The target was the bacterial RQC P-site tRNA stabilizing factor.

Target sequence: MRLDKFLKVSRLIKRRTVANEACDAGRVLVNGLVAKASQKVKVGDIIEIQFGTKSVKAEVLALQETTKKEEAKELFRYL

Starting nanobody, numbered sequentially along the chain: QVQLQESGGGLVQAGGSLRLSCTTSGFTVDKYVISWFRQAPGEEREFVGAILSAIDLADYADSVKGRFTISRDNAKNTFYLQMNSLKTEDTAVYYCAAVSAKDWGSGKPENFGYWGQGTQVTVSS

Predicted starting complex, target first:
């Protein structure tokens, strides 16, 4: 699953275009490295999303596609 | 047409609290950074804080961290600035502003293309 799609499906970033743009701007890291929107995500990957002096870190727990908000919460855990 | 309108300003005692509102229209808020700025008389506009709605993540100037909180009404295009433990140095005109998430690079006023008209906050001792 592409990184930008995972971010949208998991609702870590609510809009796929914003997820794509954040990757292009270098604001999304996977396992400590700046990641492209097209990069494939694996279970156990650590995603970091940066905004100003703040960031969100999450561990990927599953790669299932879902449209349900409650199921999207189970795709990752905040660190 | 993109529009922002602040409300909720007024007079408050030092140590008190006040909640400002920024009502937005004419754009998809999840594609934008919404920011609060303030301007005291004779000063330049100062960054207060910003939120990127798409990830529900806010950042704040050091002078307001722990006292101010930006939030959004999930059902509405309305953003709030909750100001607690107010000090006299918080006295200013407060503005909300917007910029595309793509174009956001810093909390500098010149990076923001859309502005409200401002609301006065006065903190008395």
């Amino acid at each position: 699953m592409r990184l930008d799609k995972f971010l949208k499906v998991s609702r870590l970033i609510k809009r796929r275009t914003v997820a794509n743009e954040a990757c292009d701007a270098g604001r999304v890291l996977v396992n400590g490295l700046v990641a492209k929107a097209s990069q494939k995500v694996k279970v156990g990957d650590i995603i970091e999303i940066q905004f100003g002096t703040k960031s969100v870190k999450a561990e990927v727990l599953a790669l299932q596609e879902t449209t349900k908000k409650e199921e999207a919460k189970e795709l990752f855990r905040y660190l | 047409q993109v529009q922002l309108q602040e409300s909720g300003g007024g007079l408050v005692q030092a140590g008190g609290s006040l909640r400002l509102s920024c009502t937005t229209s004419g754009f998809t808020v999840d594609k934008y950074v919404i920011s609060w700025f303030r301007q005291a008389p004779g000063e330049e506009r100062e960054f207060v804080g910003a939120i990127l709605s798409a990830i529900d993540l806010a950042d704040y100037a050091d002078s307001v961290k722990g006292r101010f909180t930006i939030s959004r009404d999930n059902a509405k295009n309305t953003f709030y600035l909750q100001m607690n433990s107010l000090k006299t140095e918080d006295t200013a005109v407060y503005y909300c502003a917007a910029v595309s998430a793509k174009d956001w690079g810093s909390g500098k006023p010149e990076n923001f293309g859309y502005w409200g008209q401002g609301t006065q906050v006065t903190v008395s001792s």

All structures and all effects of edits on binding were computed, not measured.

## Variant 1

The starting nanobody, the first template, received D to W at position 30 and D to Q at position 59. D30 had touched target R15, while D59 had lain against target F51 through K54, hydrogen bonding to T53. Benchmarked against the template, the variant ranked far lower for predicted binding. It could not be placed reliably, possibly because those hydrogen bonds were disrupted.

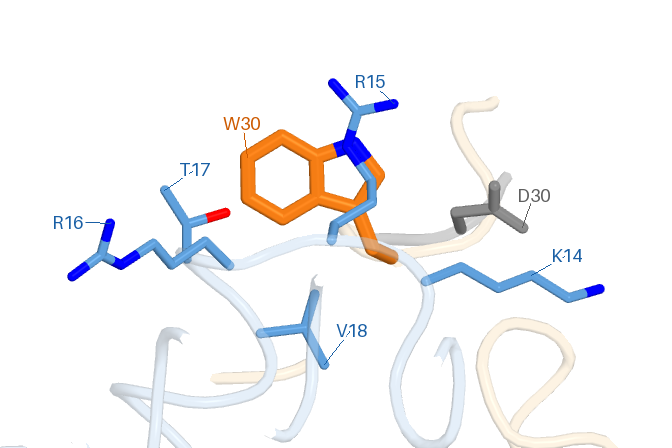
D to W at position 30, overlaid on the template's pose (old side chain gray, new orange), with target K14 through V18 in blue. The close-ups each come from a single predicted structure, whose polar contacts are dashed; the text follows the consensus of the predictions, so the two can differ.

## Variant 2

T to W at position 28 accompanied A to E at position 101. T28 had contacted target R15, and the A101 backbone had hydrogen bonded to target R27. With both in place, modelled binding was much weaker than the template's. No dependable structure emerged to explain why.

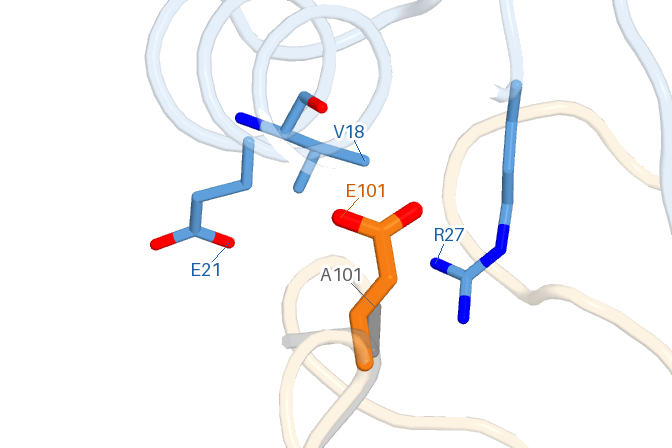
A to E at position 101, overlaid on the template's pose, with target V18, E21 and R27.

## Variant 3

The edits were A to M at position 54 and L to W at position 57. A54 had touched target V18 and shared a backbone hydrogen bond with K14; L57 had rested on target F51 and K54 through V56. The pair was predicted to be strongly unfavorable. The geometry was uncertain, but either larger side chain may have crowded the interface.

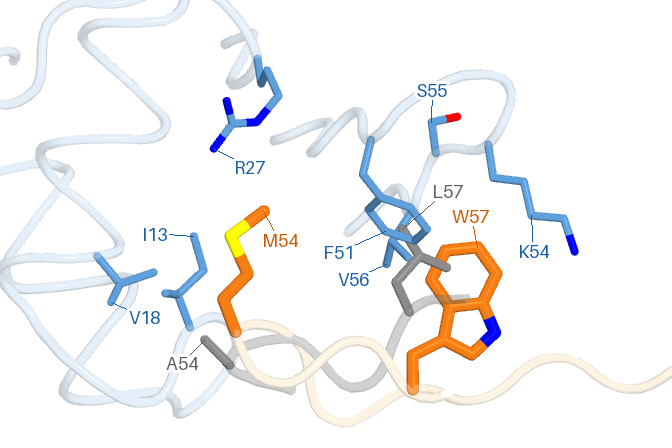
A to M at position 54 and L to W at position 57, with target V18, F51 and V56.

## Variant 4

K to Q at position 31 removed a positive charge beside target R15, and D to L at position 59 replaced the hydrogen-bonding partner of target T53. This binder was expected to bind far more loosely than the template. Its placement was unresolved, although leucine's lack of a polar side chain offered one explanation.

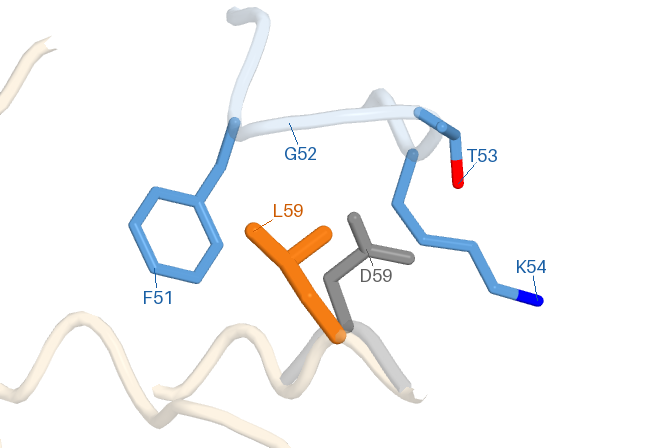
D to L at position 59, overlaid on the template's pose, with target F51 through K54.

## Variant 5

A to W at position 58 joined A to E at position 101. A58 had grazed target F51 and K54, and the A101 backbone had bonded to target R27. The variant was predicted to bind much worse and lacked a reliable pose. Sharing E101 with variant 2 made glutamate suspect, though both also added a tryptophan.

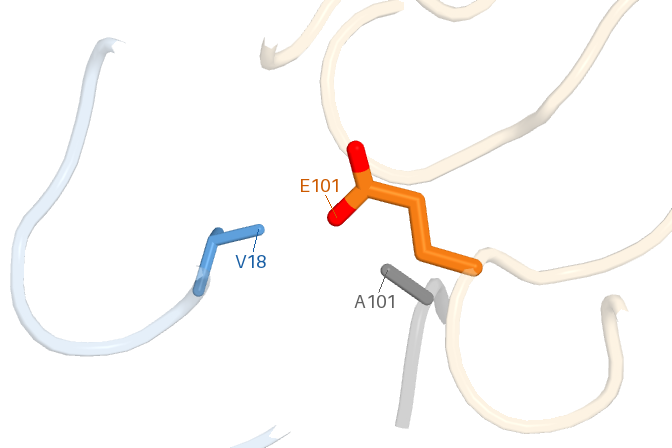
A to E at position 101, with target V18.

## Variant 6

T to D at position 28 and L to N at position 52 altered residues touching target R15 and F51, respectively. With these edits, the binder ranked above the template in predicted binding, and both were carried forward.

D28 formed a salt bridge with target R15, and N52 kept the contact with target F51. Binder D30 gained salt bridges to target K14 and R15, and the charge of binder K31 no longer sat close to R15. Better charge pairing with this basic loop probably outweighed lost contacts, including the A101 hydrogen bond to target R27.

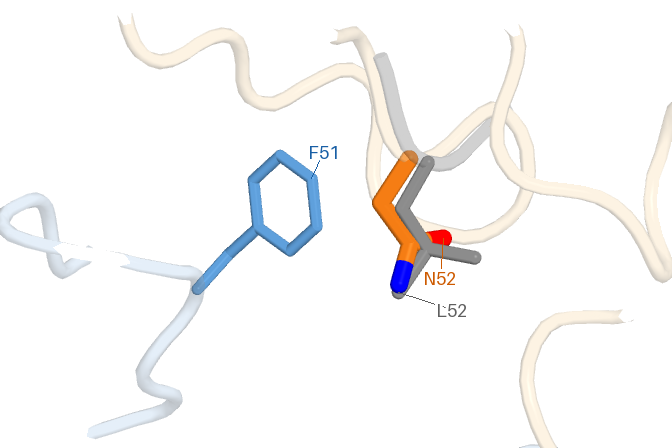
L to N at position 52, with target F51.

## Variant 7

The new template received N to D at position 52 and A to R at position 101. N52 had lain against target F51, while A101 had only brushed target V18 and R27. Against the template, the variant ranked far lower for computed binding.

D52 formed a salt bridge with target R27, and R101 with target E21. However, R101 also approached the positive R27, and binder D56 lost its bridge to target K14. These costs may have exceeded the gains.

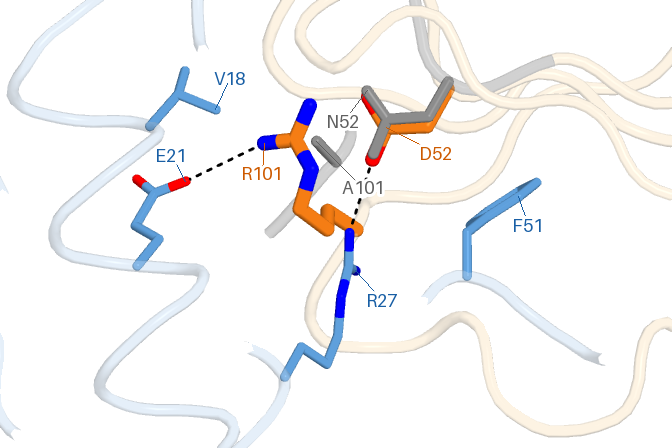
N to D at position 52 and A to R at position 101, with target V18, E21, R27 and F51.

## Variant 8

K to Q at position 31 was paired with I to F at position 55. K31 had touched target R15 and V18, and I55 target I13 and I49. With these in place, predicted binding was far weaker. No trustworthy pose resulted; the ring may have fitted poorly, but Q31 had also featured in variant 4.

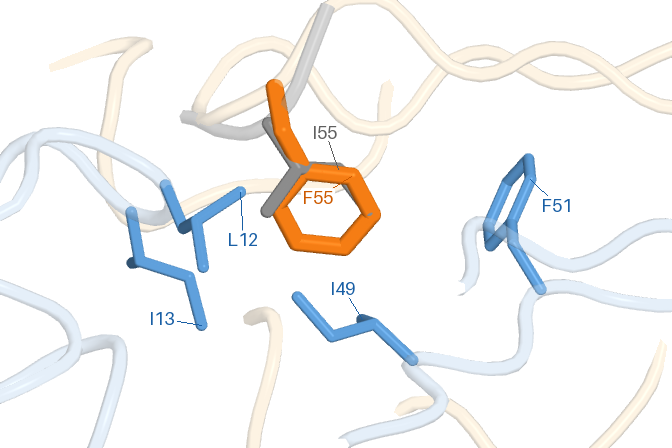
I to F at position 55, with target L12, I13, I49 and F51.

## Variant 9

D to T at position 28 replaced a salt-bridge partner of target R15, and K to R at position 108 changed a residue without persistent target contact. The computed effect was strongly unfavorable. T28 only skimmed target R15, and binder D30 also lost its bridge to it. Since R108 made no lasting contact either, losing the acid was the likelier cause.

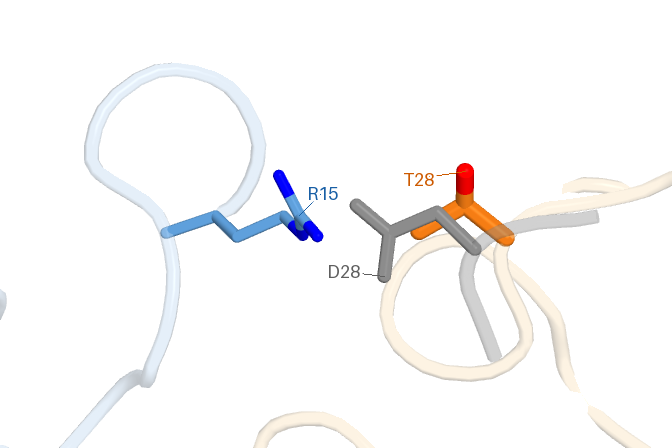
D to T at position 28, with target R15.

## Variant 10

The edits were D to M at position 28 and L to F at position 57. D28 had paired with target R15, and L57 had contacted target F51, K54 and S55. The binder was predicted to bind much more loosely, in no well-defined orientation. Methionine could not retain the salt bridge, and bulk at 57 may have added to the cost.

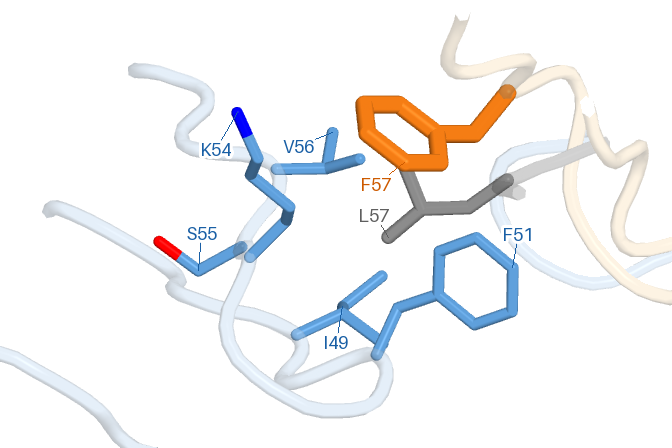
L to F at position 57, with target I49, F51 and K54 through V56.

## Variant 11

V to L at position 33 came with D to P at position 56. V33 had touched target F51, and D56 had formed a salt bridge with target K14. The variant was expected to bind far worse. Its structure was uncertain, but proline removed a charge and may have distorted CDR2.

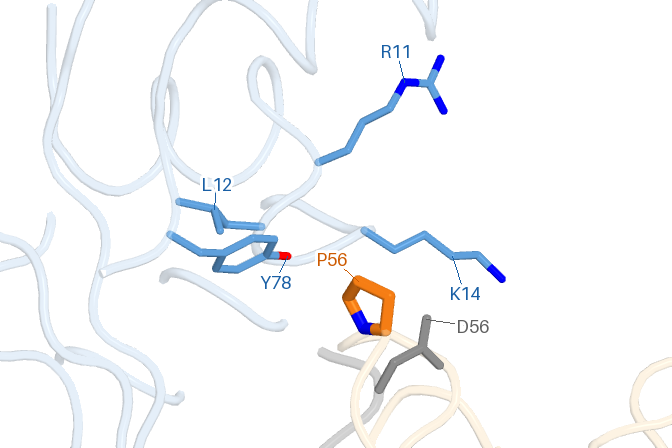
D to P at position 56, with target R11, L12, K14 and Y78.

## Variant 12

D to Y at position 30 accompanied A to M at position 101. D30 had formed salt bridges with target K14 and R15, whereas A101 had scarcely reached target V18 and R27. With this pair, the binder was predicted to outrank the template, and it became the new one.

Y30 lay against target K14 and R15, and M101 against V18. Binder S53 lost a backbone hydrogen bond to target K14, while binder R72 no longer sat near that like charge. Added packing plausibly compensated for the lost polar contacts.

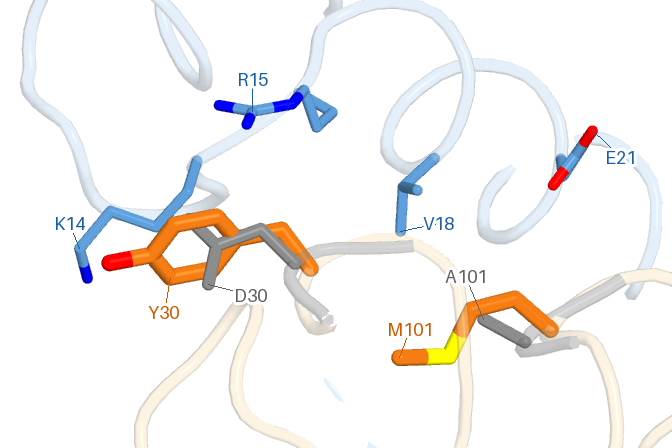
D to Y at position 30 and A to M at position 101, with target K14, R15, V18 and E21.

## Variant 13

Y to D at position 30 was combined with W to A at position 104. Y30 had contacted target K14 and R15; W104 had rested on target F51 and R27, its backbone hydrogen bonding to the latter. Compared with the template, the variant ranked far lower for predicted binding and could not be positioned reliably. Earlier templates had tolerated D30, so losing the tryptophan probably mattered more.

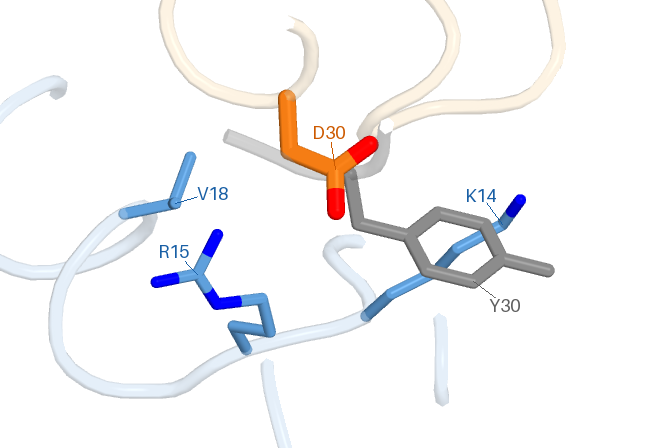
Y to D at position 30, with target K14, R15 and V18.

## Variant 14

The edits were I to L at position 51 and D to E at position 56. Binder I51 had grazed target F51, and D56 had paired with target K14. With both in place, modelled binding was about the same, and the template was retained. L51 remained peripheral and E56 hardly reached target K14, suggesting that this salt bridge was dispensable here.

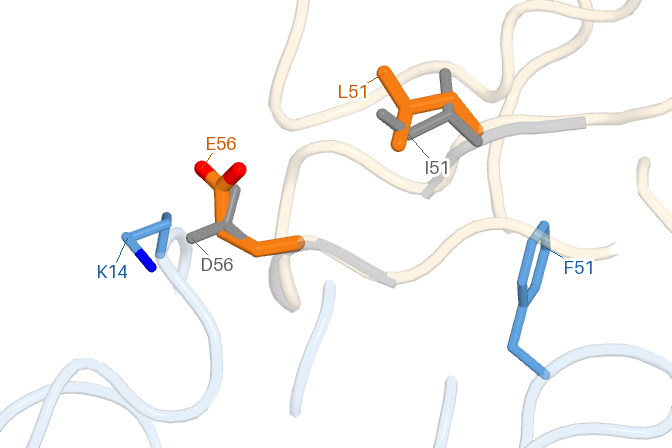
I to L at position 51 and D to E at position 56, with target K14 and F51.

## Variant 15

I to F at position 51 joined M to N at position 101. I51 had lightly touched target F51, and M101 had rested on target V18. The predicted effect was favorable, and both edits entered the template.

N101 kept the V18 contact, and binder F51 still only brushed target F51, but binder I55 now also packed against that target ring. The edits may have acted indirectly by adjusting CDR2; their own contacts did not explain the gain.

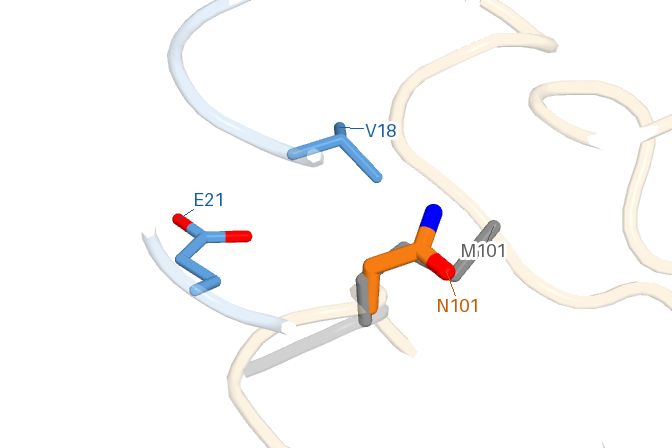
M to N at position 101, with target V18 and E21.

## Variant 16

V to M at position 33 accompanied L to D at position 57. Both old residues had touched target F51, and L57 also target K54 through V56. This binder was expected to bind far more loosely than the template. M33 made no stable contact, and D57 held only target K54, gaining a salt bridge there. That bridge apparently could not replace the nonpolar packing.

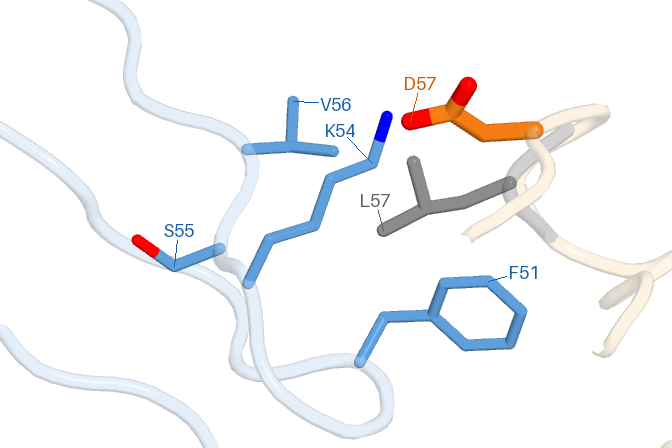
L to D at position 57, with target F51 and K54 through V56.

## Variant 17

N to F at position 52 was paired with I to W at position 55. Both old residues had contacted target F51, and I55 also target I13 and I49. The variant was predicted to bind much worse. Its binding mode was unclear, but two added aromatic side chains may have overfilled this patch.

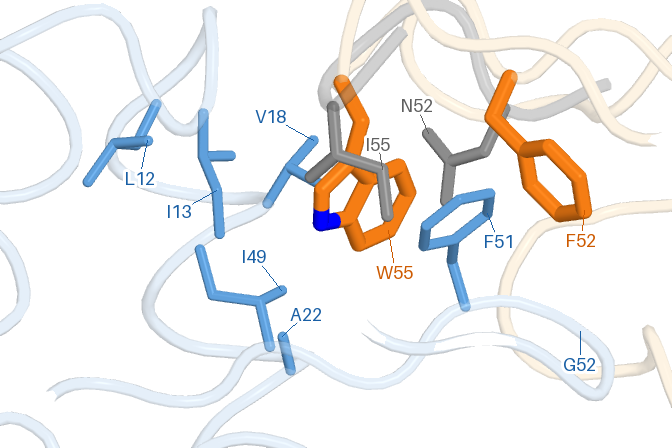
N to F at position 52 and I to W at position 55, with target I13, I49 and F51.

## Final design and target preferences

Variant 15 ranked best, far above the start in predicted binding, and its interface was modelled with confidence. It carried D28, Y30, F51, N52 and N101.

Final sequence: QVQLQESGGGLVQAGGSLRLSCTTSGFDVYKYVISWFRQAPGEEREFVGAFNSAIDLADYADSVKGRFTISRDNAKNTFYLQMNSLKTEDTAVYYCAAVSNKDWGSGKPENFGYWGQGTQVTVSS

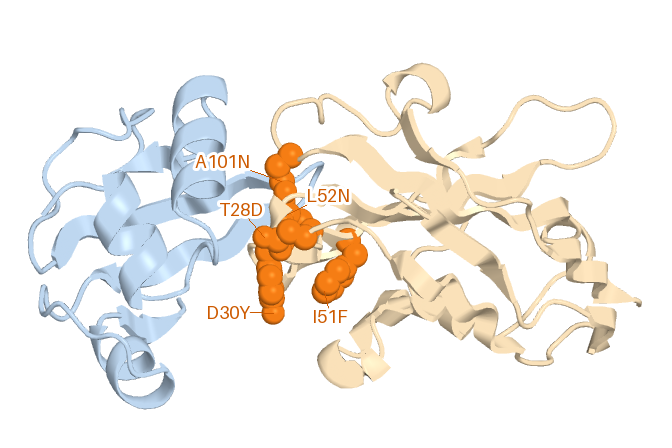
The final complex, with the target pale blue, the binder pale orange and side chains differing from the start as orange spheres.

The predictions favored surrounding target F51 and its neighbors with modestly sized nonpolar residues (binder V33, A50, I55 and L57), alongside neutral N52 and aromatic W104, with D59 hydrogen bonding to target T53. The target's basic K14 and R15 suited an acid at binder position 28 and tyrosine at 30, while target V18 suited an uncharged residue at 101.

The predictions disfavored variants with larger residues at 33, aromatics at 52, 55 or 57, charges at 52, 57 or 101, or replacements of D28, D59 or W104. Because all edits came in pairs, these preferences for individual positions remained inferences.